The target was a helix-turn-helix transcriptional regulator from Morganellaceae.

Target sequence (possibly a single domain): MMNPSIANNSLSTSLFKTIEQVNYNDTRYILIDMKKITQLIGMTDKWVYSLIQKQAFPKPIKMGRSSRWRLSDIEQWIDGQASAD

Starting antibody Fv, with heavy (HC) and light (LC) chains each numbered sequentially: VH: EVQLVESGPALVKPTQTLTLTCSFSGFPKNPFVEDFSWIRQPPGKALEWLALILTLGKNEYITYSSSLKTRLTISKDTSKSQVVLTMTNMDPVDTATYYCARAILKFSTRTFYFDLWGRGTLVTVSS VL: QPVLTQPPSASGTPGQRVTISCSGSSSNIGSFAVSWYQQVPGTAPKLLIYGNDKRASGVPDRFSGSKSATSASLAISGLQSEDEADYYCAAADDSDDFHGVFGGGTKLTVL

Predicted complex (target, then binder):
Amino acid sequence: MMNPSIANNSLSTSLFKTIEQVNYNDTRYILIDMKKITQLIGMTDKWVYSLIQKQAFPKPIKMGRSSRWRLSDIEQWIDGQASAD
Amino acid sequence: EVQLVESGPALVKPTQTLTLTCSFSGFPKNPFVEDFSWIRQPPGKALEWLALILTLGKNEYITYSSSLKTRLTISKDTSKSQVVLTMTNMDPVDTATYYCARAILKFSTRTFYFDLWGRGTLVTVSS
Amino acid sequence: QPVLTQPPSASGTPGQRVTISCSGSSSNIGSFAVSWYQQVPGTAPKLLIYGNDKRASGVPDRFSGSKSATSASLAISGLQSEDEADYYCAAADDSDDFHGVFGGGTKLTVL
Repeated sequence: MMNPSIANNSLSTSLFKTIEQVNYNDTRYILIDMKKITQLIGMTDKWVYSLIQKQAFPKPIKMGRSSRWRLSDIEQWIDGQASAD
Repeated sequence: EVQLVESGPALVKPTQTLTLTCSFSGFPKNPFVEDFSWIRQPPGKALEWLALILTLGKNEYITYSSSLKTRLTISKDTSKSQVVLTMTNMDPVDTATYYCARAILKFSTRTFYFDLWGRGTLVTVSS
Repeated sequence: QPVLTQPPSASGTPGQRVTISCSGSSSNIGSFAVSWYQQVPGTAPKLLIYGNDKRASGVPDRFSGSKSATSASLAISGLQSEDEADYYCAAADDSDDFHGVFGGGTKLTVL
């Protein structure tokens, strides 16, 4: 019988591999785009854009017509979404 | 207030599959705050971490103890407010108190800890 | 075999300061913050310290934590009889897939 954790492990591996891949590099210098953000946090780009409009998401770095985010800012934002309550 | 309660059989025969349920309540409605671990403790012995289920939006990220991963499955049903652990091929050495715990994981500070624990449920595996 | 090494026992008399060590490696304590748990016999563990040195809510300030390199320490000053319990350190570890590890536990006796 297929173990459901194997399918979820590919997503888990992606998150933890991102952290592992920067183990000697500072995540402040790694830039990711909207596609990678939505893949990482499991939300749609429409949902993320609604937060951007409310100023409830890290500001992007503009690179021409493209937007990028520092991975470290996304990590800090994720941590901030957890509530003690 | 946040609460965790484990439930499941007190007695399991060798080779059977154990299914444990952790009922959680009092969690805020937030797609980024419902993370859980299972931890066990054989009588008179040390704590042993078993599994983590981490939720980010609609994504679930799951990791297991490397020595037990072929026997473990963790899942979460948010609609029932339950986390379920399944452990196959039980053996008398698996006799332990099994705990459900809320996991706190902070990526930016590389922090992973358990701030709330259930009371635990003793599972005896007897031949 | 616990991944993190703790002394199996420790003791002190009321009013003394006791420390409990926790030794790990670069893949756990060297890379991730340490937490400490108190377990009174017959009860579930309770969080004492997280983030190396931060006290959980309701924990008296006579409990403190510290970390240096791949080792951590829990200190209990002004030792009291109710401090008699088992103490566990914990951290994440990435030597394989991301996972949690615990110390073997230290039984603290208050003489």

All structures and binding outcomes reported here were computed, and none was measured.

Trial 1, HC F32M + N59E, was predicted to be severely damaging. In the starting design, HC F32 in CDR-H1 lay against target I41, W47, W77 and Q81, while HC N59 in CDR-H2 hydrogen-bonded to the backbone of target Q39 and L40. The variant could not be placed reliably. Losing a rigid ring or bringing a negative charge near backbone carbonyls could each have been responsible.

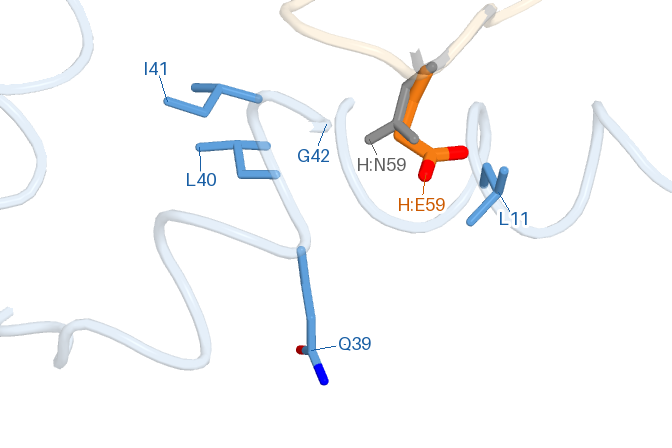
HC N59E overlaid on the earlier pose near target Q39, L40 and G42, with the old side chain gray, the new one orange and target residues blue. Only one of the repeated predictions is pictured each time, with dashes for its possible hydrogen bonds; some don't hold up in repeat predictions, and the text doesn't count them.

In trial 2, HC N59Y + LC D97H was inferior to the incumbent by the score. A bulky ring replaced the small amide beside target Q39–G42, and histidine replaced a CDR-L3 aspartate that only grazed target N9. The binding mode became uncertain, and the cost could not be assigned to either edit.

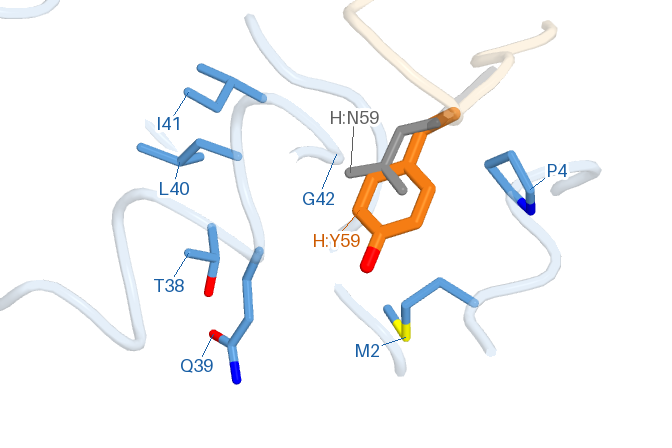
HC N59Y beside target T38–G42.

HC F107W + T109H, in trial 3, was expected to hurt greatly. In CDR-H3, HC F107 had rested on target L15, E75 and I78 and hydrogen-bonded through its backbone to D79, which HC T109 only brushed. No dependable complex emerged. Both replacements were larger, so crowding was a possible cause.

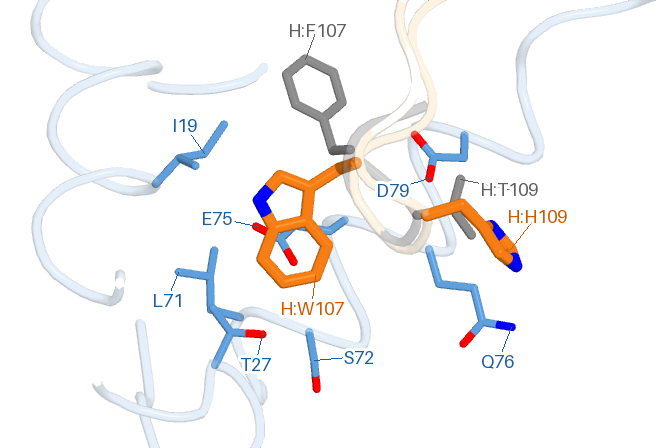
HC F107W + T109H overlaid on the earlier pose near target I19, E75, Q76 and D79.

Trial 4 introduced HC L56I, which was predicted to be neutral. The CDR-H2 leucine had touched target I41; in a shifted pose, isoleucine also reached target L15 and I78, while HC V33 lost target S83. This hydrophobic patch apparently accepted either isomer, and the wider contact brought no net gain. The incumbent was retained.

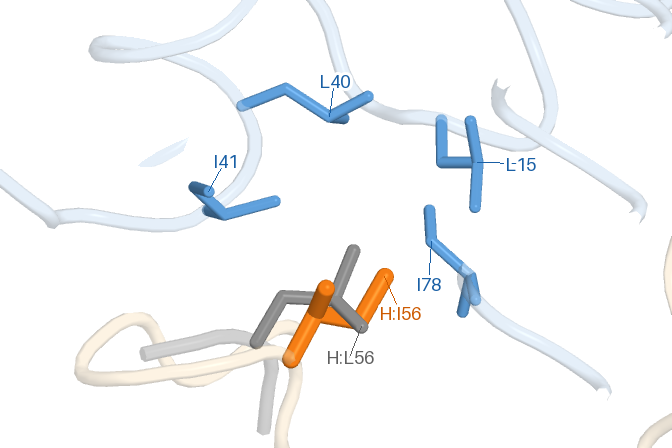
HC L56I among target L15, L40, I41 and I78.

The score rated trial 5, HC Y61G, far inferior. This CDR-H2 tyrosine had covered target L11, S12 and L15 and hydrogen-bonded to the L40 backbone. With glycine, no credible pose was found, probably because the side chain had supplied both nonpolar surface and a polar anchor.

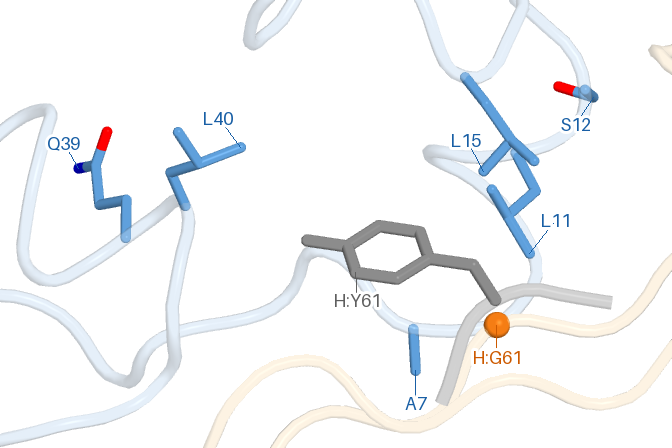
HC Y61G near target L11, S12, L15 and L40.

For trial 6, HC Y61F + F107Y, the prediction was severe damage. Position 61 lost the hydroxyl able to bond to the target L40 backbone, and position 107 gained one beside the nonpolar target L15 and I78. Both rings remained, yet the placement was unreliable, suggesting that aromaticity alone was insufficient at one or both sites.

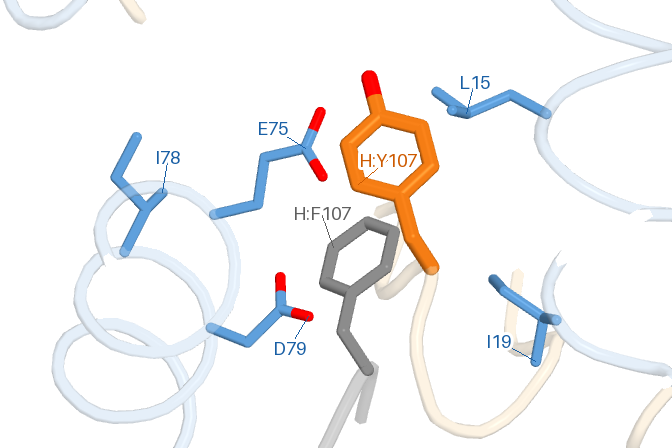
HC F107Y near target L15, I19, E75, I78 and D79.

Trial 7, HC G57S, was expected to hurt badly. The CDR-H2 glycine had formed a backbone-to-backbone hydrogen bond with target I41, and the serine variant had no trustworthy pose. Such a close approach may have left no room for a side chain, or required a backbone conformation that favors glycine.

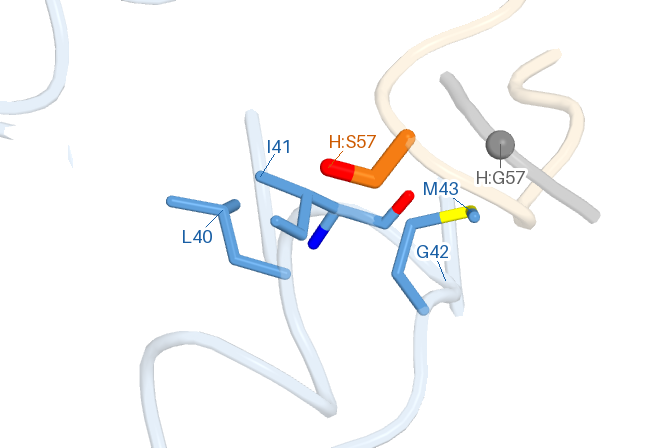
HC G57S overlaid on the earlier pose beside target L40–M43.

In trial 8, HC N30L + E60W proved much inferior by the score. Leucine could not reproduce the hydrogen bond from HC N30 in CDR-H1 to the target Q81 backbone, and tryptophan added bulk where HC E60 in CDR-H2 had only skimmed target L11. The complex was poorly defined, leaving the cause unresolved.

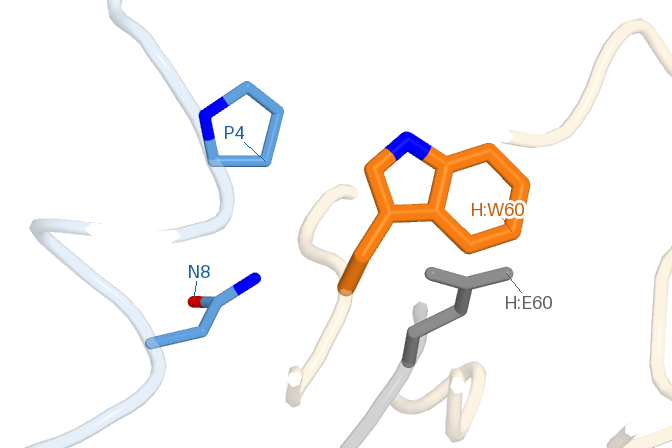
HC E60W near target P4 and N8.

HC Y61L + F107L (trial 9) was predicted to be highly damaging, and no convincing pose resulted. Leucine kept both sites hydrophobic but offered neither the flat rings that had met target L15 nor a hydroxyl for the target L40 backbone. Shape may therefore have mattered at one or both positions.

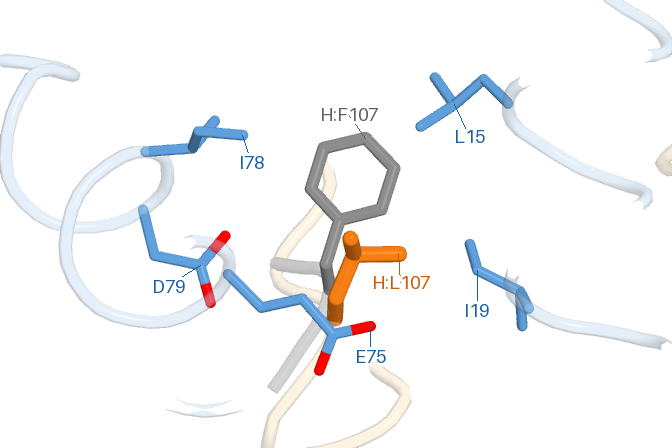
HC F107L overlaid on the earlier pose near target L15, E75 and I78.

Trial 10, HC N59I, was predicted to be tolerated, without displacing the incumbent. Isoleucine gave up the hydrogen bonds to target Q39 and L40 and leaned on I41 and G42. As the pose shifted, HC L56 reached target I78, LC F32 reached target F16, and HC V33 left target S83. Nonpolar contact seemingly compensated for the lost bonds.

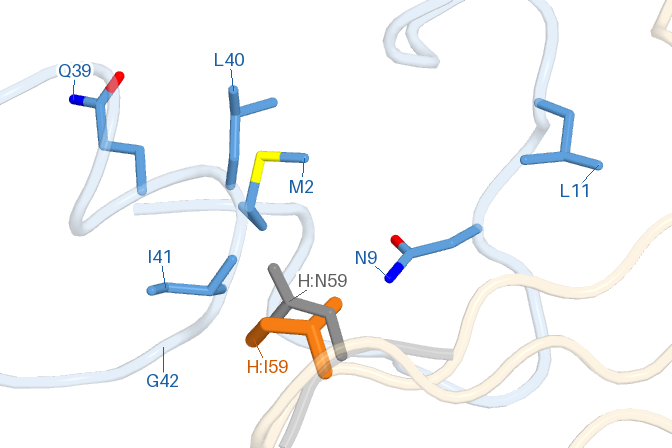
HC N59I beside target Q39–G42.

In trial 11, LC D97T was superior by the score and became the incumbent. Aspartate had grazed target N9, and the smaller, uncharged threonine merely grazed S10. The pose moved, bringing HC L56 onto target I78 while HC N30 lost its bond to target Q81 and HC V33 left target S83. Any benefit was probably indirect, as the local contacts did not explain it.

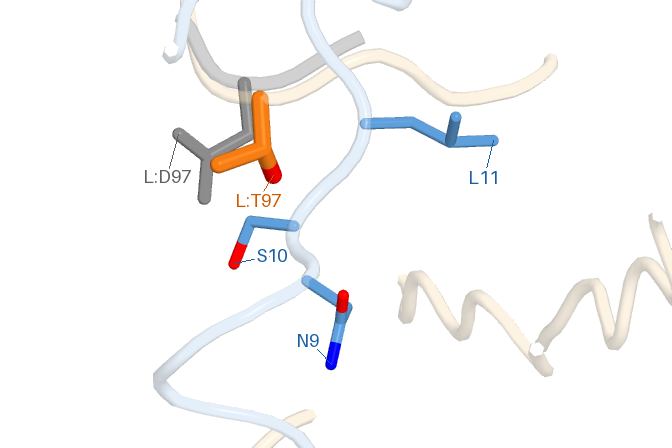
LC D97T near target N9, S10 and L11.

Trial 12, HC N30D, was expected to hurt substantially. The asparagine no longer made any persistent target contact, yet the aspartate variant could not be positioned with confidence. Contacts offered no explanation, although the added charge might have disturbed CDR-H1.

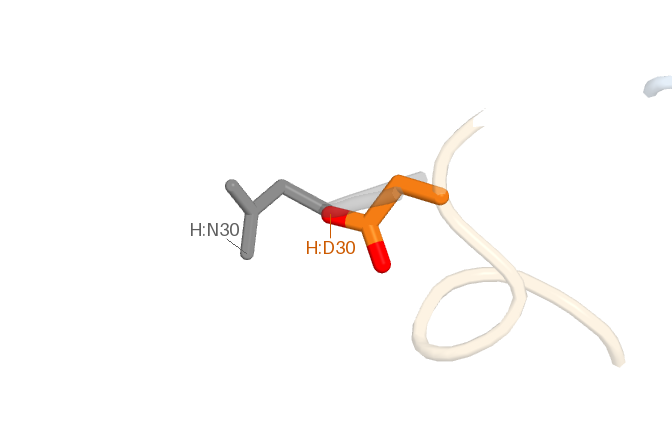
HC N30D overlaid on the earlier pose, with no target residue close enough to draw.

HC A103G, in trial 13, was predicted to be advantageous and was carried forward. Neither residue at this CDR-H3 position held a stable contact with the target. Elsewhere, HC P28 gained contact with target D85, and HC K106 lost its hydrogen bond to the target D79 backbone. Removing the methyl group may have let the loop settle differently.

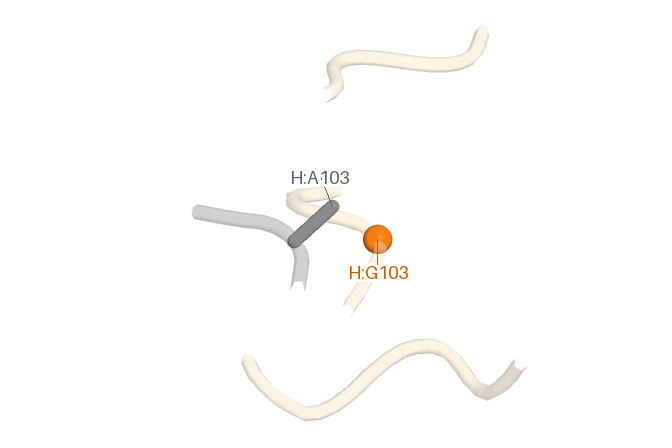
HC A103G, with no target residue close enough to draw.

Trial 14 combined HC F107G + LC D96K and was far inferior by the score. Glycine removed the ring that sat on target L15, E75 and I78, while lysine reversed a CDR-L3 charge that had no lasting target contact. No reliable pose remained. Loss of the ring was the more obvious suspect, though it was not tested alone.

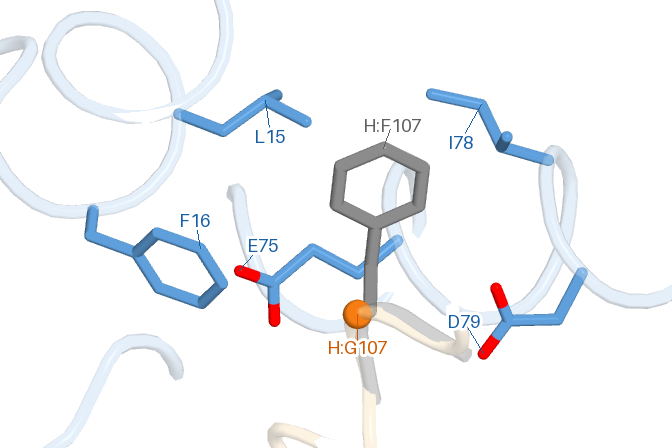
HC F107G overlaid on the earlier pose near target L15, F16, E75 and I78.

In trial 15, HC D35T + K58R was expected to help, and both edits entered the incumbent. Position 35 in CDR-H1 stayed clear of the target. In CDR-H2, arginine preserved the charge of lysine, its backbone bond to target I41 and its contact with G42 and M43. HC F107 gained target F16, while HC F32 lost target M43 and W47. A subtle repacking may have contributed, but neither edit could be credited alone.

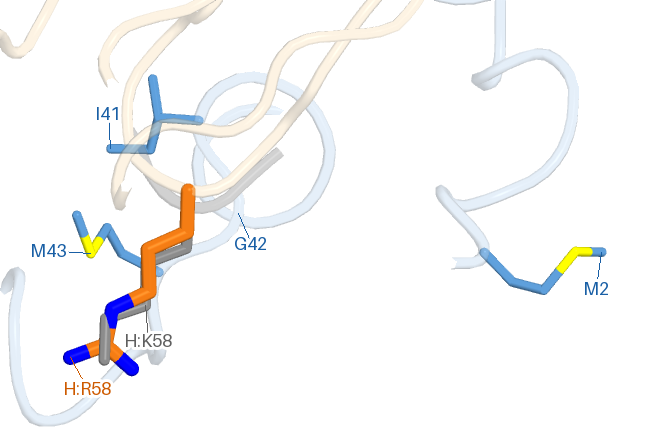
HC K58R beside target I41, G42 and M43.

Trial 16, LC D96G, left the score essentially unchanged, and the incumbent stayed. The aspartate by then hydrogen-bonded through its backbone to target K17. Glycine lost that contact, while framework residue HC I62 gained a backbone bond with target I6, possibly an even exchange.

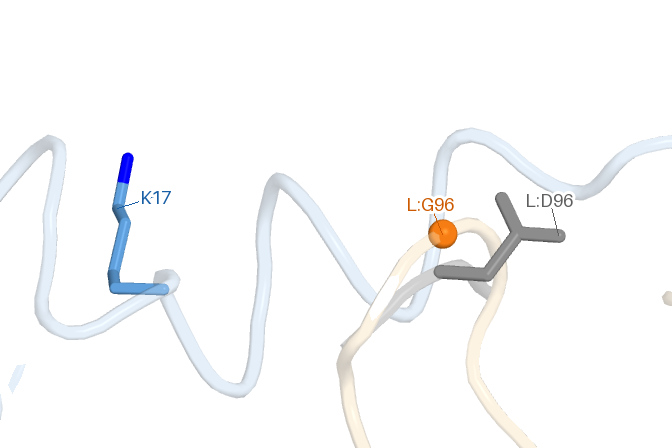
LC D96G near target K17.

For trial 17, HC Y61M + R110E was predicted to be strongly damaging. Methionine touched target I19 in a shifted pose, replacing the tyrosine contact with L11 and bond to L40. In CDR-H3, arginine had lain on target F16, whereas glutamate only brushed S12. LC F32 and F98 also left target F16, and HC S108 left target E75. New contacts of HC N59 with target G42 and LC F98 with target L15 apparently did not compensate. Either edit could have driven the rearrangement.

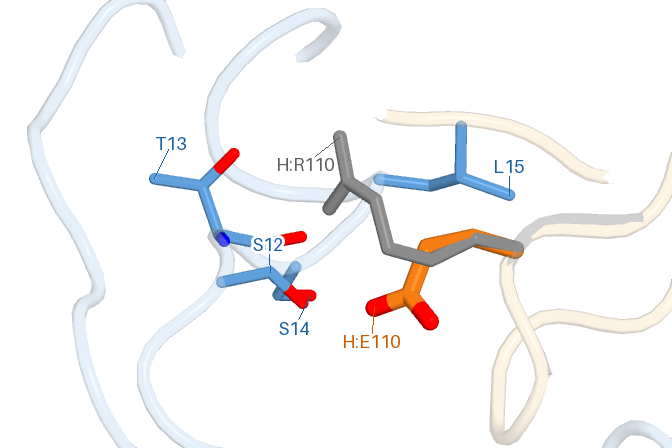
HC R110E near target S12–L15, with the earlier binder overlaid on the new pose.

The best design was that of trial 15, carrying HC D35T + K58R + A103G + LC D97T. It was far superior to the start by the score, and its interface was predicted with confidence.

Final sequence: VH: EVQLVESGPALVKPTQTLTLTCSFSGFPKNPFVETFSWIRQPPGKALEWLALILTLGRNEYITYSSSLKTRLTISKDTSKSQVVLTMTNMDPVDTATYYCARGILKFSTRTFYFDLWGRGTLVTVSS VL: QPVLTQPPSASGTPGQRVTISCSGSSSNIGSFAVSWYQQVPGTAPKLLIYGNDKRASGVPDRFSGSKSATSASLAISGLQSEDEADYYCAAADDSDTFHGVFGGGTKLTVL

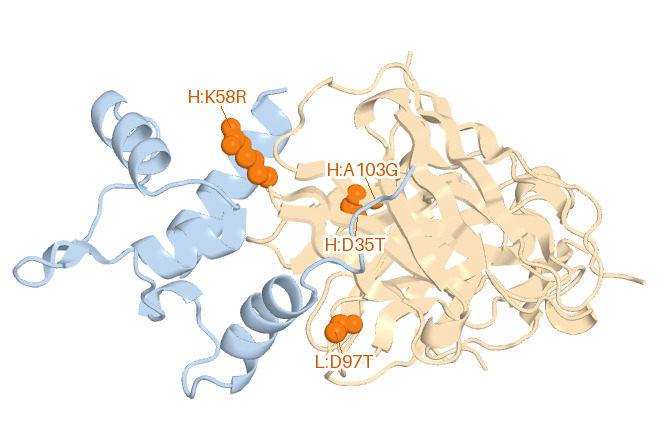
The final complex, with the target pale blue, the binder pale orange and side chains differing from the start as orange spheres.

Overall, the predictions favored covering the target's hydrophobic surface with rings and aliphatic side chains: HC F32 on target I41 and W77, HC F107 on target L15, F16 and I78, and leucine or isoleucine at HC 56 on target I41 and I78. Target F16 was further enclosed by HC R110, LC F32 and LC F98. Along target Q39–M43, they favored glycine at HC 57, lysine or arginine at HC 58, asparagine or isoleucine at HC 59, and tyrosine at HC 61 to bond to the L40 backbone. Target D79 was held by the HC F107 backbone and the small, polar HC S108.

The predictions argued against serine at HC 57, glycine at HC 61 and aspartate at HC 30. Every replacement of HC F32, F107 or R110 also scored poorly, though always alongside another edit. The predicted gains came from modest edits at the margin of the interface or away from it, with the aromatic core left intact.